# Designing a minibinder for a fungal DNA binding domain protein

A tryptophan sits beside a tyrosine on one helix of our target site, just past two small alanines. The target is a methylated-DNA-[protein]-cysteine S-methyltransferase DNA binding domain-containing protein from Mycosphaerellales, and the binder is a helical miniprotein of 68 residues.

Target sequence: MPRSEEAAMWYSAVYKAVQEVPYGRVTSYGHIARLLGYPERPRQVGICLKHLPEYADQPDARFNSTTVPWQRIINSKGIISHRGVGGAAKQEAALIQEGVEVTRGSLGERIIDFTVYGWFPPRLPSDREQEEMRAG

Starting binder: DVEEEAERFLERMKAEAERARSNEELDALEDRFWEEFERITDRARNQAEFMIWLAAYLEFLDLVRELR

Folding the sequences together gives this model.
């Protein structure tokens, strides 16, 4: 039996997690998946971001290209992929606007230095806050 | 319709997964599901169709996890 409720929860959870990535920082699809408790699902993070509604199409949607900072998610090698959300050039431009330096590798790939711009917390800030409230 | 199409594909893939004799066979089925999922959803039909296929895909991944 399909788990339509689970799919809706996954979809929402991915976007909420991406919304927690700080301005001017980047993380990987796999790290988002790990933060959500499903380290085996990096491809399912990517596909949710690929299908993020454009603001122009759904301006009132809770999750669209304006409310979700999709540009802050790159692959584990620090590279903007050719098939990334909104195309590699759009993602690069959005990150440059945030002050993130994008360089070119020897094959022309778009590289971001995770040692400078990476964001890899062990838990989502929202999850840590909830745990602290329970403990407090 | 899209729900029936996704359900038929999911049922076929689940049957193949139940008959798999190794993790390598399950890995191959997972890749086949991903390829078909990506092909179908890349056409960008609409959000509702995407959610139907995502639900099928997540259900398949849950089954594969149990079978490993």
């Amino acid at each position: 039996m399909p788990r339509s409720e689970e799919a809706a929860m996954w979809y929402s959870a991915v976007y909420k997690a991406v919304q927690e990535v700080p301005y001017g920082r980047v993380t990987s699809y796999g790290h988002i998946a790990r933060l959500l408790g499903y380290p085996e699902r990096p491809r399912q993070v990517g596909i949710c971001l690929k299908h993020l509604p454009e603001y122009a199409d759904q301006p009132d949607a809770r999750f669209n290209s304006t409310t979700v900072p999709w540009q802050r998610i790159i692959n584990s090698k620090g590279i903007i992929s050719h098939r990334g959300v909104g195309g590699a050039a759009k993602q690069e431009a959005a990150l440059i606007q945030e002050g993130v330096e994008v360089t070119r590798g020897s094959l022309g790939e778009r590289i971001i230095d995770f040692t400078v711009y990476g964001w890899f917390p062990p838990r989502l800030p929202s999850d840590r806050e909830q745990e602290e409230m329970r403990a407090g | 319709d899209v729900e029936e199409e996704a359900e038929r594909f999911l049922e076929r893939m689940k049957a193949e997964a139940e008959r798999a004799r190794s993790n390598e066979e399950l890995d191959a089925l997972e890749d086949r599901f991903w390829e078909e999922f990506e092909r179908i959803t890349d056409r960008a039909r609409n959000q509702a169709e995407f959610m139907i296929w995502l639900a099928a895909y997540l259900e398949f991944l849950d089954l594969v996890r149990e079978l490993r």

Every structure and outcome here comes from computer prediction, not laboratory measurement. Mutations always name binder residues, and each variant is compared with its parent, the best design so far.

## 1. M51L/A55G

On binder helix 3, M51 rests against target A7, A8 and Y11, and A55 against target R3. Would M51L/A55G help or hurt the predicted interaction?

It helps, and this variant becomes the parent. L51 keeps the same partners, while G55 only grazes target R3 and A7. Less bulk may let the helices sit closer, though either mutation could be responsible.

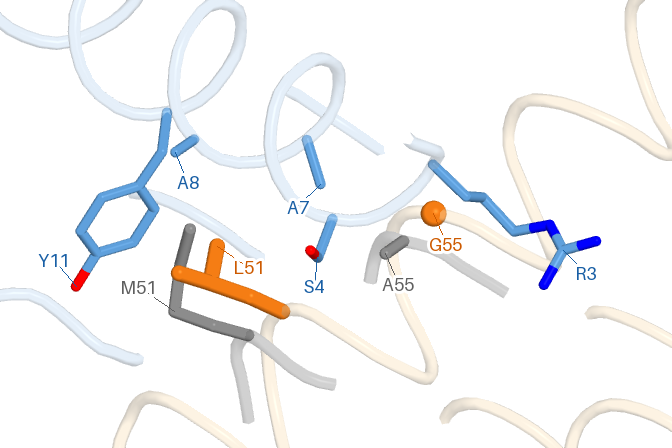
M51L/A55G near target R3, A7, A8 and Y11, with old side chains gray, new ones orange and target residues blue. Here and below, any dashes link polar atoms that lie close in one sampled model; a bond that most other predictions lack is treated as absent in the text.

## 2. L10Y/E59D

Binder L10, on helix 1, leans on target R3, which also forms a salt bridge with binder E59. Is L10Y/E59D a predicted upgrade?

No, more of a sidegrade, so the parent stays. Y10 and D59 preserve both interactions, although D59 lies near the like-charged target E6.

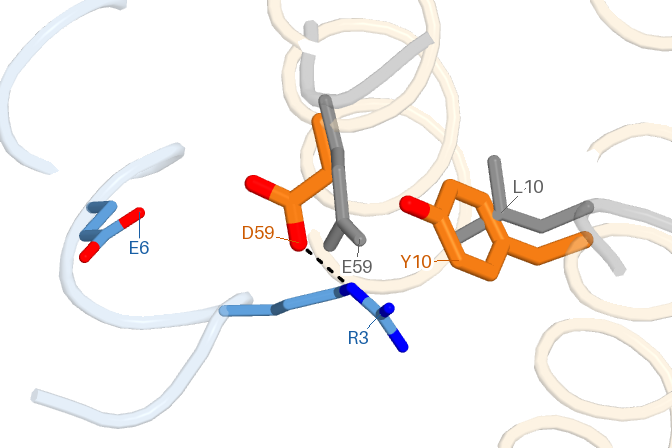
L10Y/E59D beside target R3 and E6.

## 3. Y57E

Binder Y57, on helix 3, lies against target Q44 and hydrogen-bonds to it. With Y57E, is modelled binding tighter, looser or the same?

Much tighter, and Y57E is carried forward. Glutamate keeps the hydrogen bond without the ring. Elsewhere, binder E38 gains a salt bridge to target K50, and binder L58 regains contact with target A7. A smaller, acidic side chain probably suits this arginine-rich neighborhood.

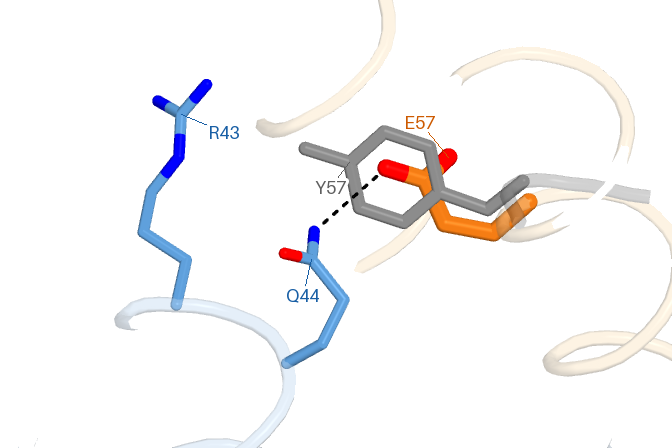
Y57E beside target R43 and Q44.

## 4. L61F

One helical turn along, binder L61 also touches target Q44. Is L61F predicted to bind better, worse or the same?

Worse. F61 only brushes target R43 and Q44, suggesting that the rigid ring cannot settle where leucine does.

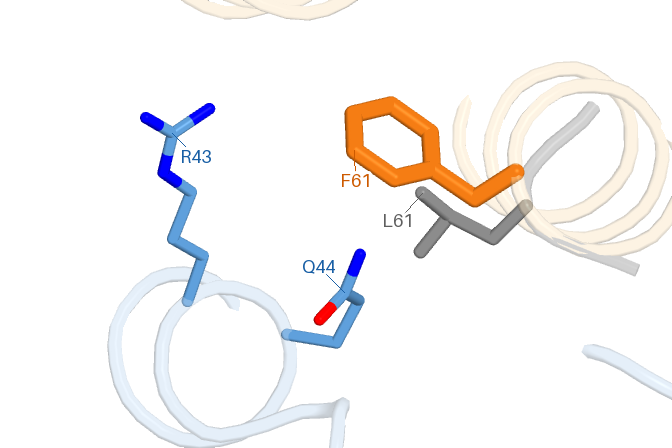
L61F beside target R43 and Q44.

## 5. W34M/D62E

Binder W34, on helix 2, covers target R43 and I47. Binder D62 pairs with target R41, close to the acidic target E6. Should we expect W34M/D62E to help or hurt?

It hurts the prediction badly. M34 reaches only R43, E62 finds no lasting partner, and binder D31 and F37 lose their contacts with target R43 and I47. Losing tryptophan's broad face is a plausible cause, but D62E may contribute.

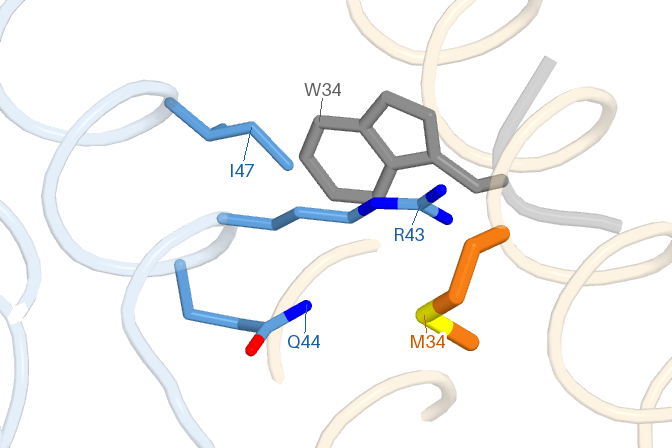
W34M near target R43, Q44 and I47.

## 6. L51Y

Binder L51 nestles against target A7, A8 and Y11. Is L51Y an upgrade in the model?

No, a downgrade. Y51 adds target S4 to those partners, but binder Q47 loses its packing on target Y11, and binder L58 on target A7. The larger ring may prop the helices apart.

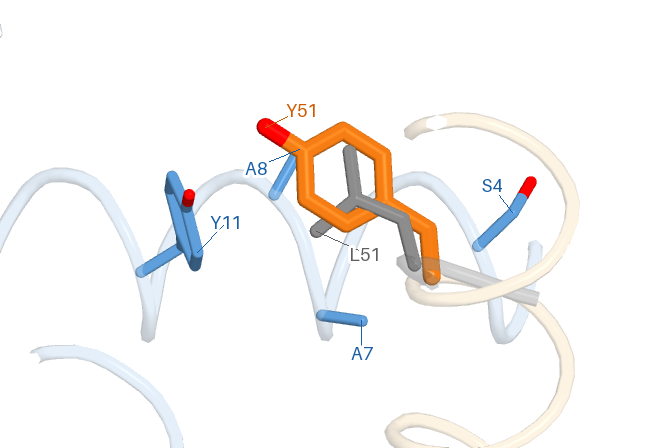
L51Y against target S4, A7, A8 and Y11.

## 7. L54R

Binder L54, midway along helix 3, contacts target A7. Would you expect tighter, looser or unchanged binding from L54R?

Far looser, by prediction: the model cannot place the binder with confidence. A long, charged side chain probably fits poorly in this largely nonpolar spot.

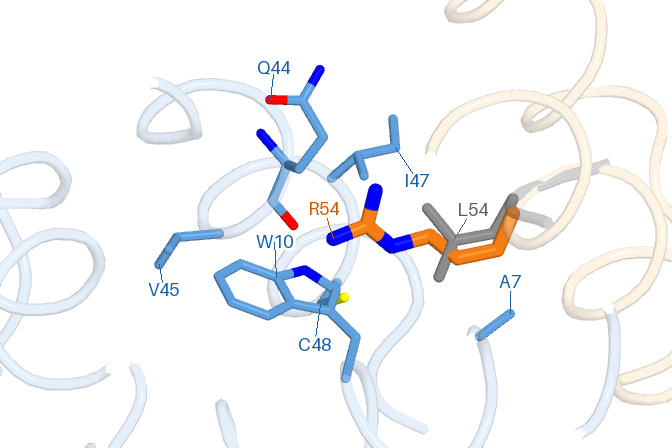
L54R laid onto the parent's pose, near target A7, W10, Q44 and I47.

## 8. R65Y

Near the end of helix 3, binder R65 lies along target E40 and forms a salt bridge with it. Is R65Y predicted to be better, worse or the same?

About the same, and the parent stays. Y65 hardly reaches E40, so this salt bridge seems to contribute little.

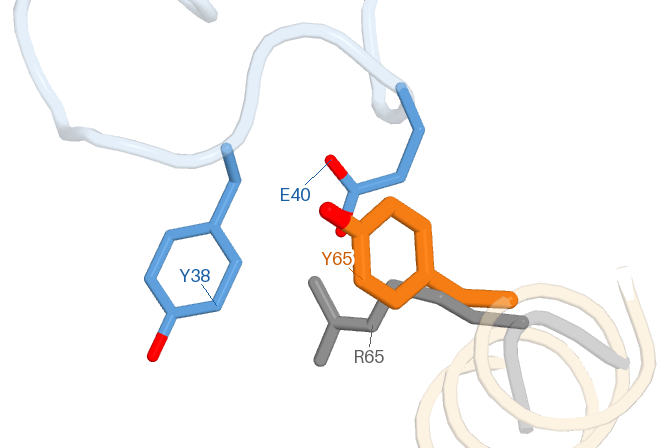
R65Y near target Y38 and E40.

## 9. L10Q/E38W/E57Q

Binder L10 touches target R3, binder E38 on helix 2 pairs with target K50 and R83, and binder E57 hydrogen-bonds to target Q44. Would L10Q/E38W/E57Q help or hurt modelled binding?

It hurts. Q10 hydrogen-bonds to R3, Q57 keeps the bond to Q44, and W38 spreads over target I47, K50 and R83. However, E38's salt bridges vanish, as do those from binder E7 to target R3 and binder D62 to target R41. Removing two acids from a basic surface may outweigh the new contacts, though no mutation is isolated.

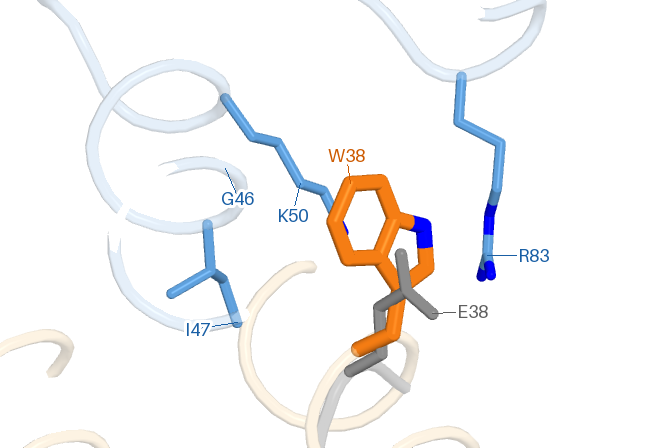
E38W near target I47, K50 and R83.

## 10. L54E/L58F/D62N

Along binder helix 3, L54 touches target A7, L58 touches target A7, W10, R41 and Q44, and D62 pairs with target R41. Is L54E/L58F/D62N a predicted upgrade?

No, a steep downgrade, with no reliable placement of the binder. Burying a charge at position 54 is a reasonable suspect, given L54R, but the other mutations could share the blame.

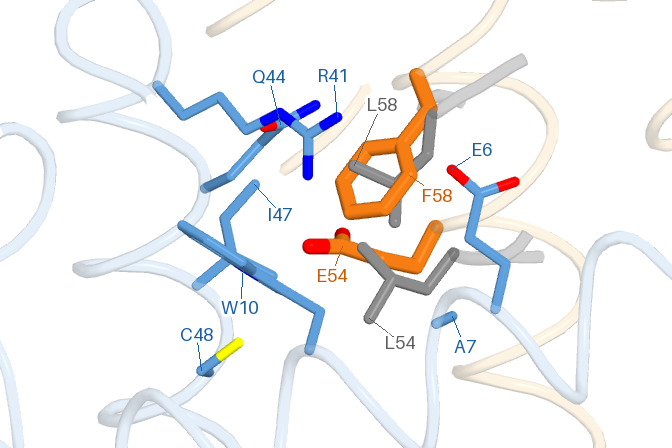
L54E/L58F near target A7, W10, R41 and Q44.

## 11. F50R/D62K/R65K

Binder F50, on helix 3, contacts target Y11, I47 and H51. Binder D62 sits between target R41 and E6, and binder R65 pairs with target E40. Does F50R/D62K/R65K make predicted binding tighter, looser or the same?

Tighter, and this becomes the parent. R50 touches only H51, K65 keeps the bridge to E40, and K62 now pairs with E6. Binder W34 gains target Q44 and binder L54 gains target Y11, while binder L58 loses most of its partners. Turning repulsion from E6 into attraction may help, but the three mutations cannot be separated.

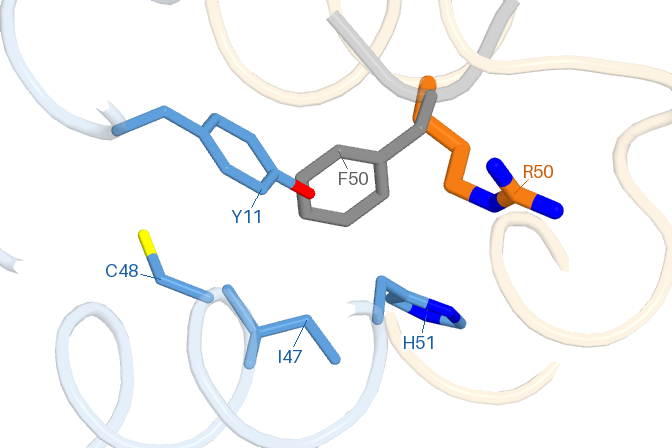
F50R near target Y11, I47 and H51.

## 12. T41Q

Binder T41, on helix 2, only skims target I47 and H51. Should T41Q bind better, worse or the same in the model?

About the same, so it is not kept. Q41 settles against I47, but losses elsewhere, including the bridge from binder E38 to target K50, may offset that gain.

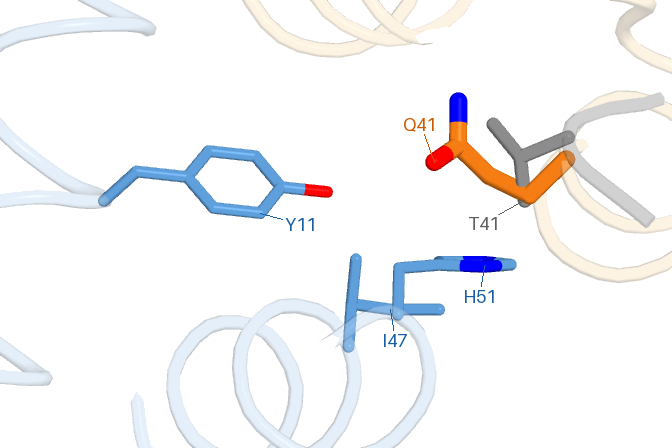
T41Q near target Y11, I47 and H51.

## 13. G55F

Binder G55 makes only glancing contact with target R3 and A7. Would G55F help or hurt the predicted interaction?

It hurts greatly, leaving no dependable model of the complex. What looks like a gap to fill is probably a close approach between helices, with no room for a ring.

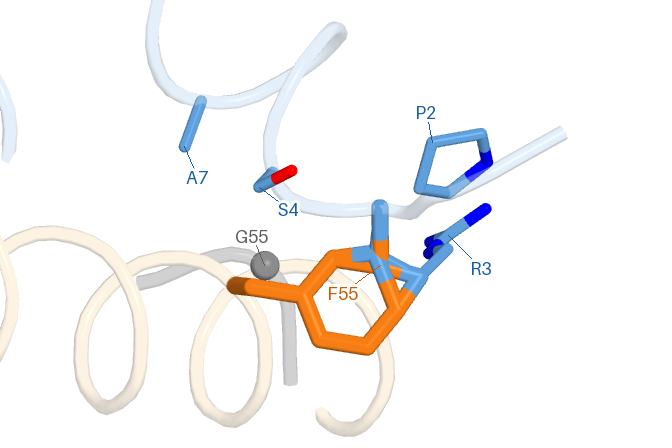
G55F near target R3, S4 and A7.

## 14. G55K/E57R

Binder G55 lies near target R3 and A7, and binder E57 hydrogen-bonds to target Q44. Is G55K/E57R an upgrade for modelled binding?

No, a large downgrade, and again the binder's placement is uncertain. Lysine may crowd position 55, and both mutations put positive charge near target arginines. Either could be enough.

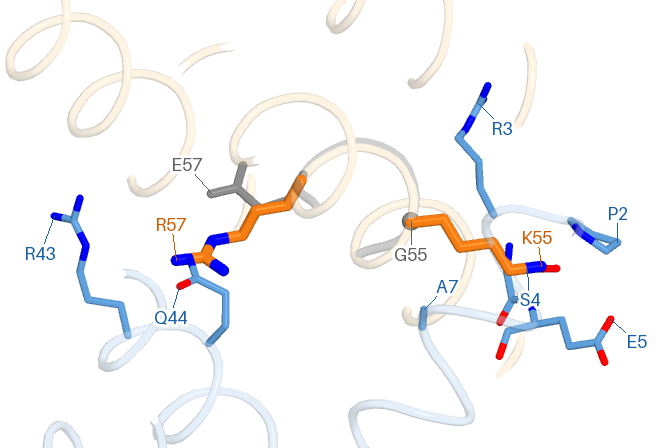
G55K/E57R laid onto the parent's pose, near target R3, A7, R43 and Q44.

## 15. L51M/L54F

Binder L51 contacts target A7, A8 and Y11, and binder L54 shares A7 and Y11. What is your prediction for L51M/L54F: tighter, looser or the same?

The model says looser. M51 adds target S4, and F54 adds target W10, Q44 and I47, but binder E57 loses its hydrogen bond to Q44. The ring may displace that bond, though the return to methionine could also matter.

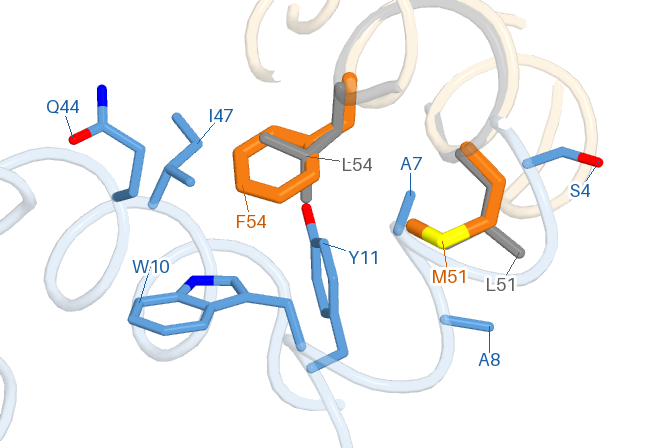
L51M/L54F against target A7, W10, Y11, Q44 and I47.

## 16. D42A/R50L

Binder D42, on helix 2, forms a salt bridge with target K50, and binder R50 rests on target H51. Is D42A/R50L expected to bind better, worse or the same?

Worse. L50 still touches H51, but A42 has no stable partner. Binder W34 also loses target Q44, and binder Q47 loses target Y11. The missing salt bridge is a plausible cause, though R50L may contribute.

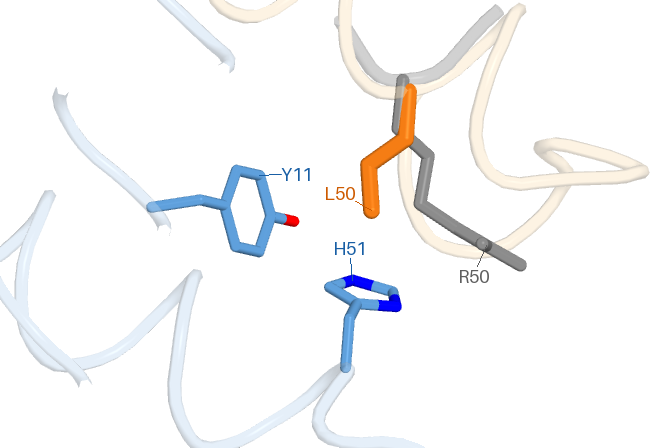
R50L near target Y11 and H51.

## What this target wants

The best design is variant 11, carrying F50R/M51L/A55G/Y57E/D62K/R65K. Its modelled interface is confident, and its predicted binding is far better than the starting binder's.

Final binder: DVEEEAERFLERMKAEAERARSNEELDALEDRFWEEFERITDRARNQAERLIWLGAELEFLKLVKELR

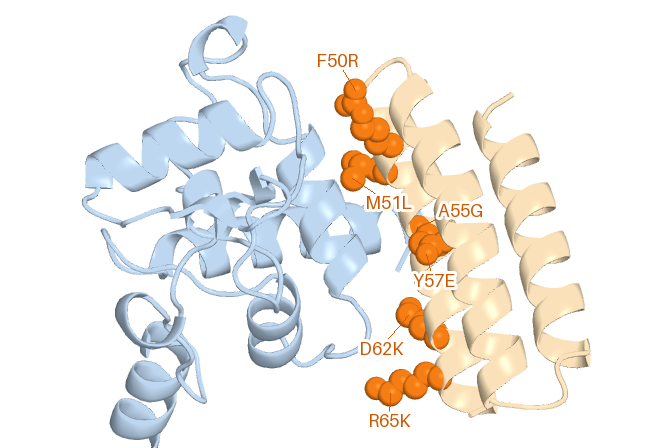
The final complex, with the target pale blue, the binder pale orange and side chains that differ from the start as orange spheres.

The predictions favor a compact center on binder helix 3: leucines at 51 and 54 against target A7 and Y11, glycine at 55, and leucine at 61 against target Q44. The clearest single gain comes from glutamate at binder position 57, hydrogen-bonded to Q44.

Around that center, they favor keeping binder W34 over target R43 and I47, the acids E38 and D42 facing target K50, and binder K62 and R50 facing target E6 and H51. These preferences rest on combined mutations and are less certain. Binder positions 41 and 65 tolerate the changes tried.

The models argue against charge at binder position 54, bulk at 55, and aromatic rings at 51 or 61. On this surface, a side chain that touches more target residues often fares worse in prediction than a smaller one that lets its neighbors keep their contacts.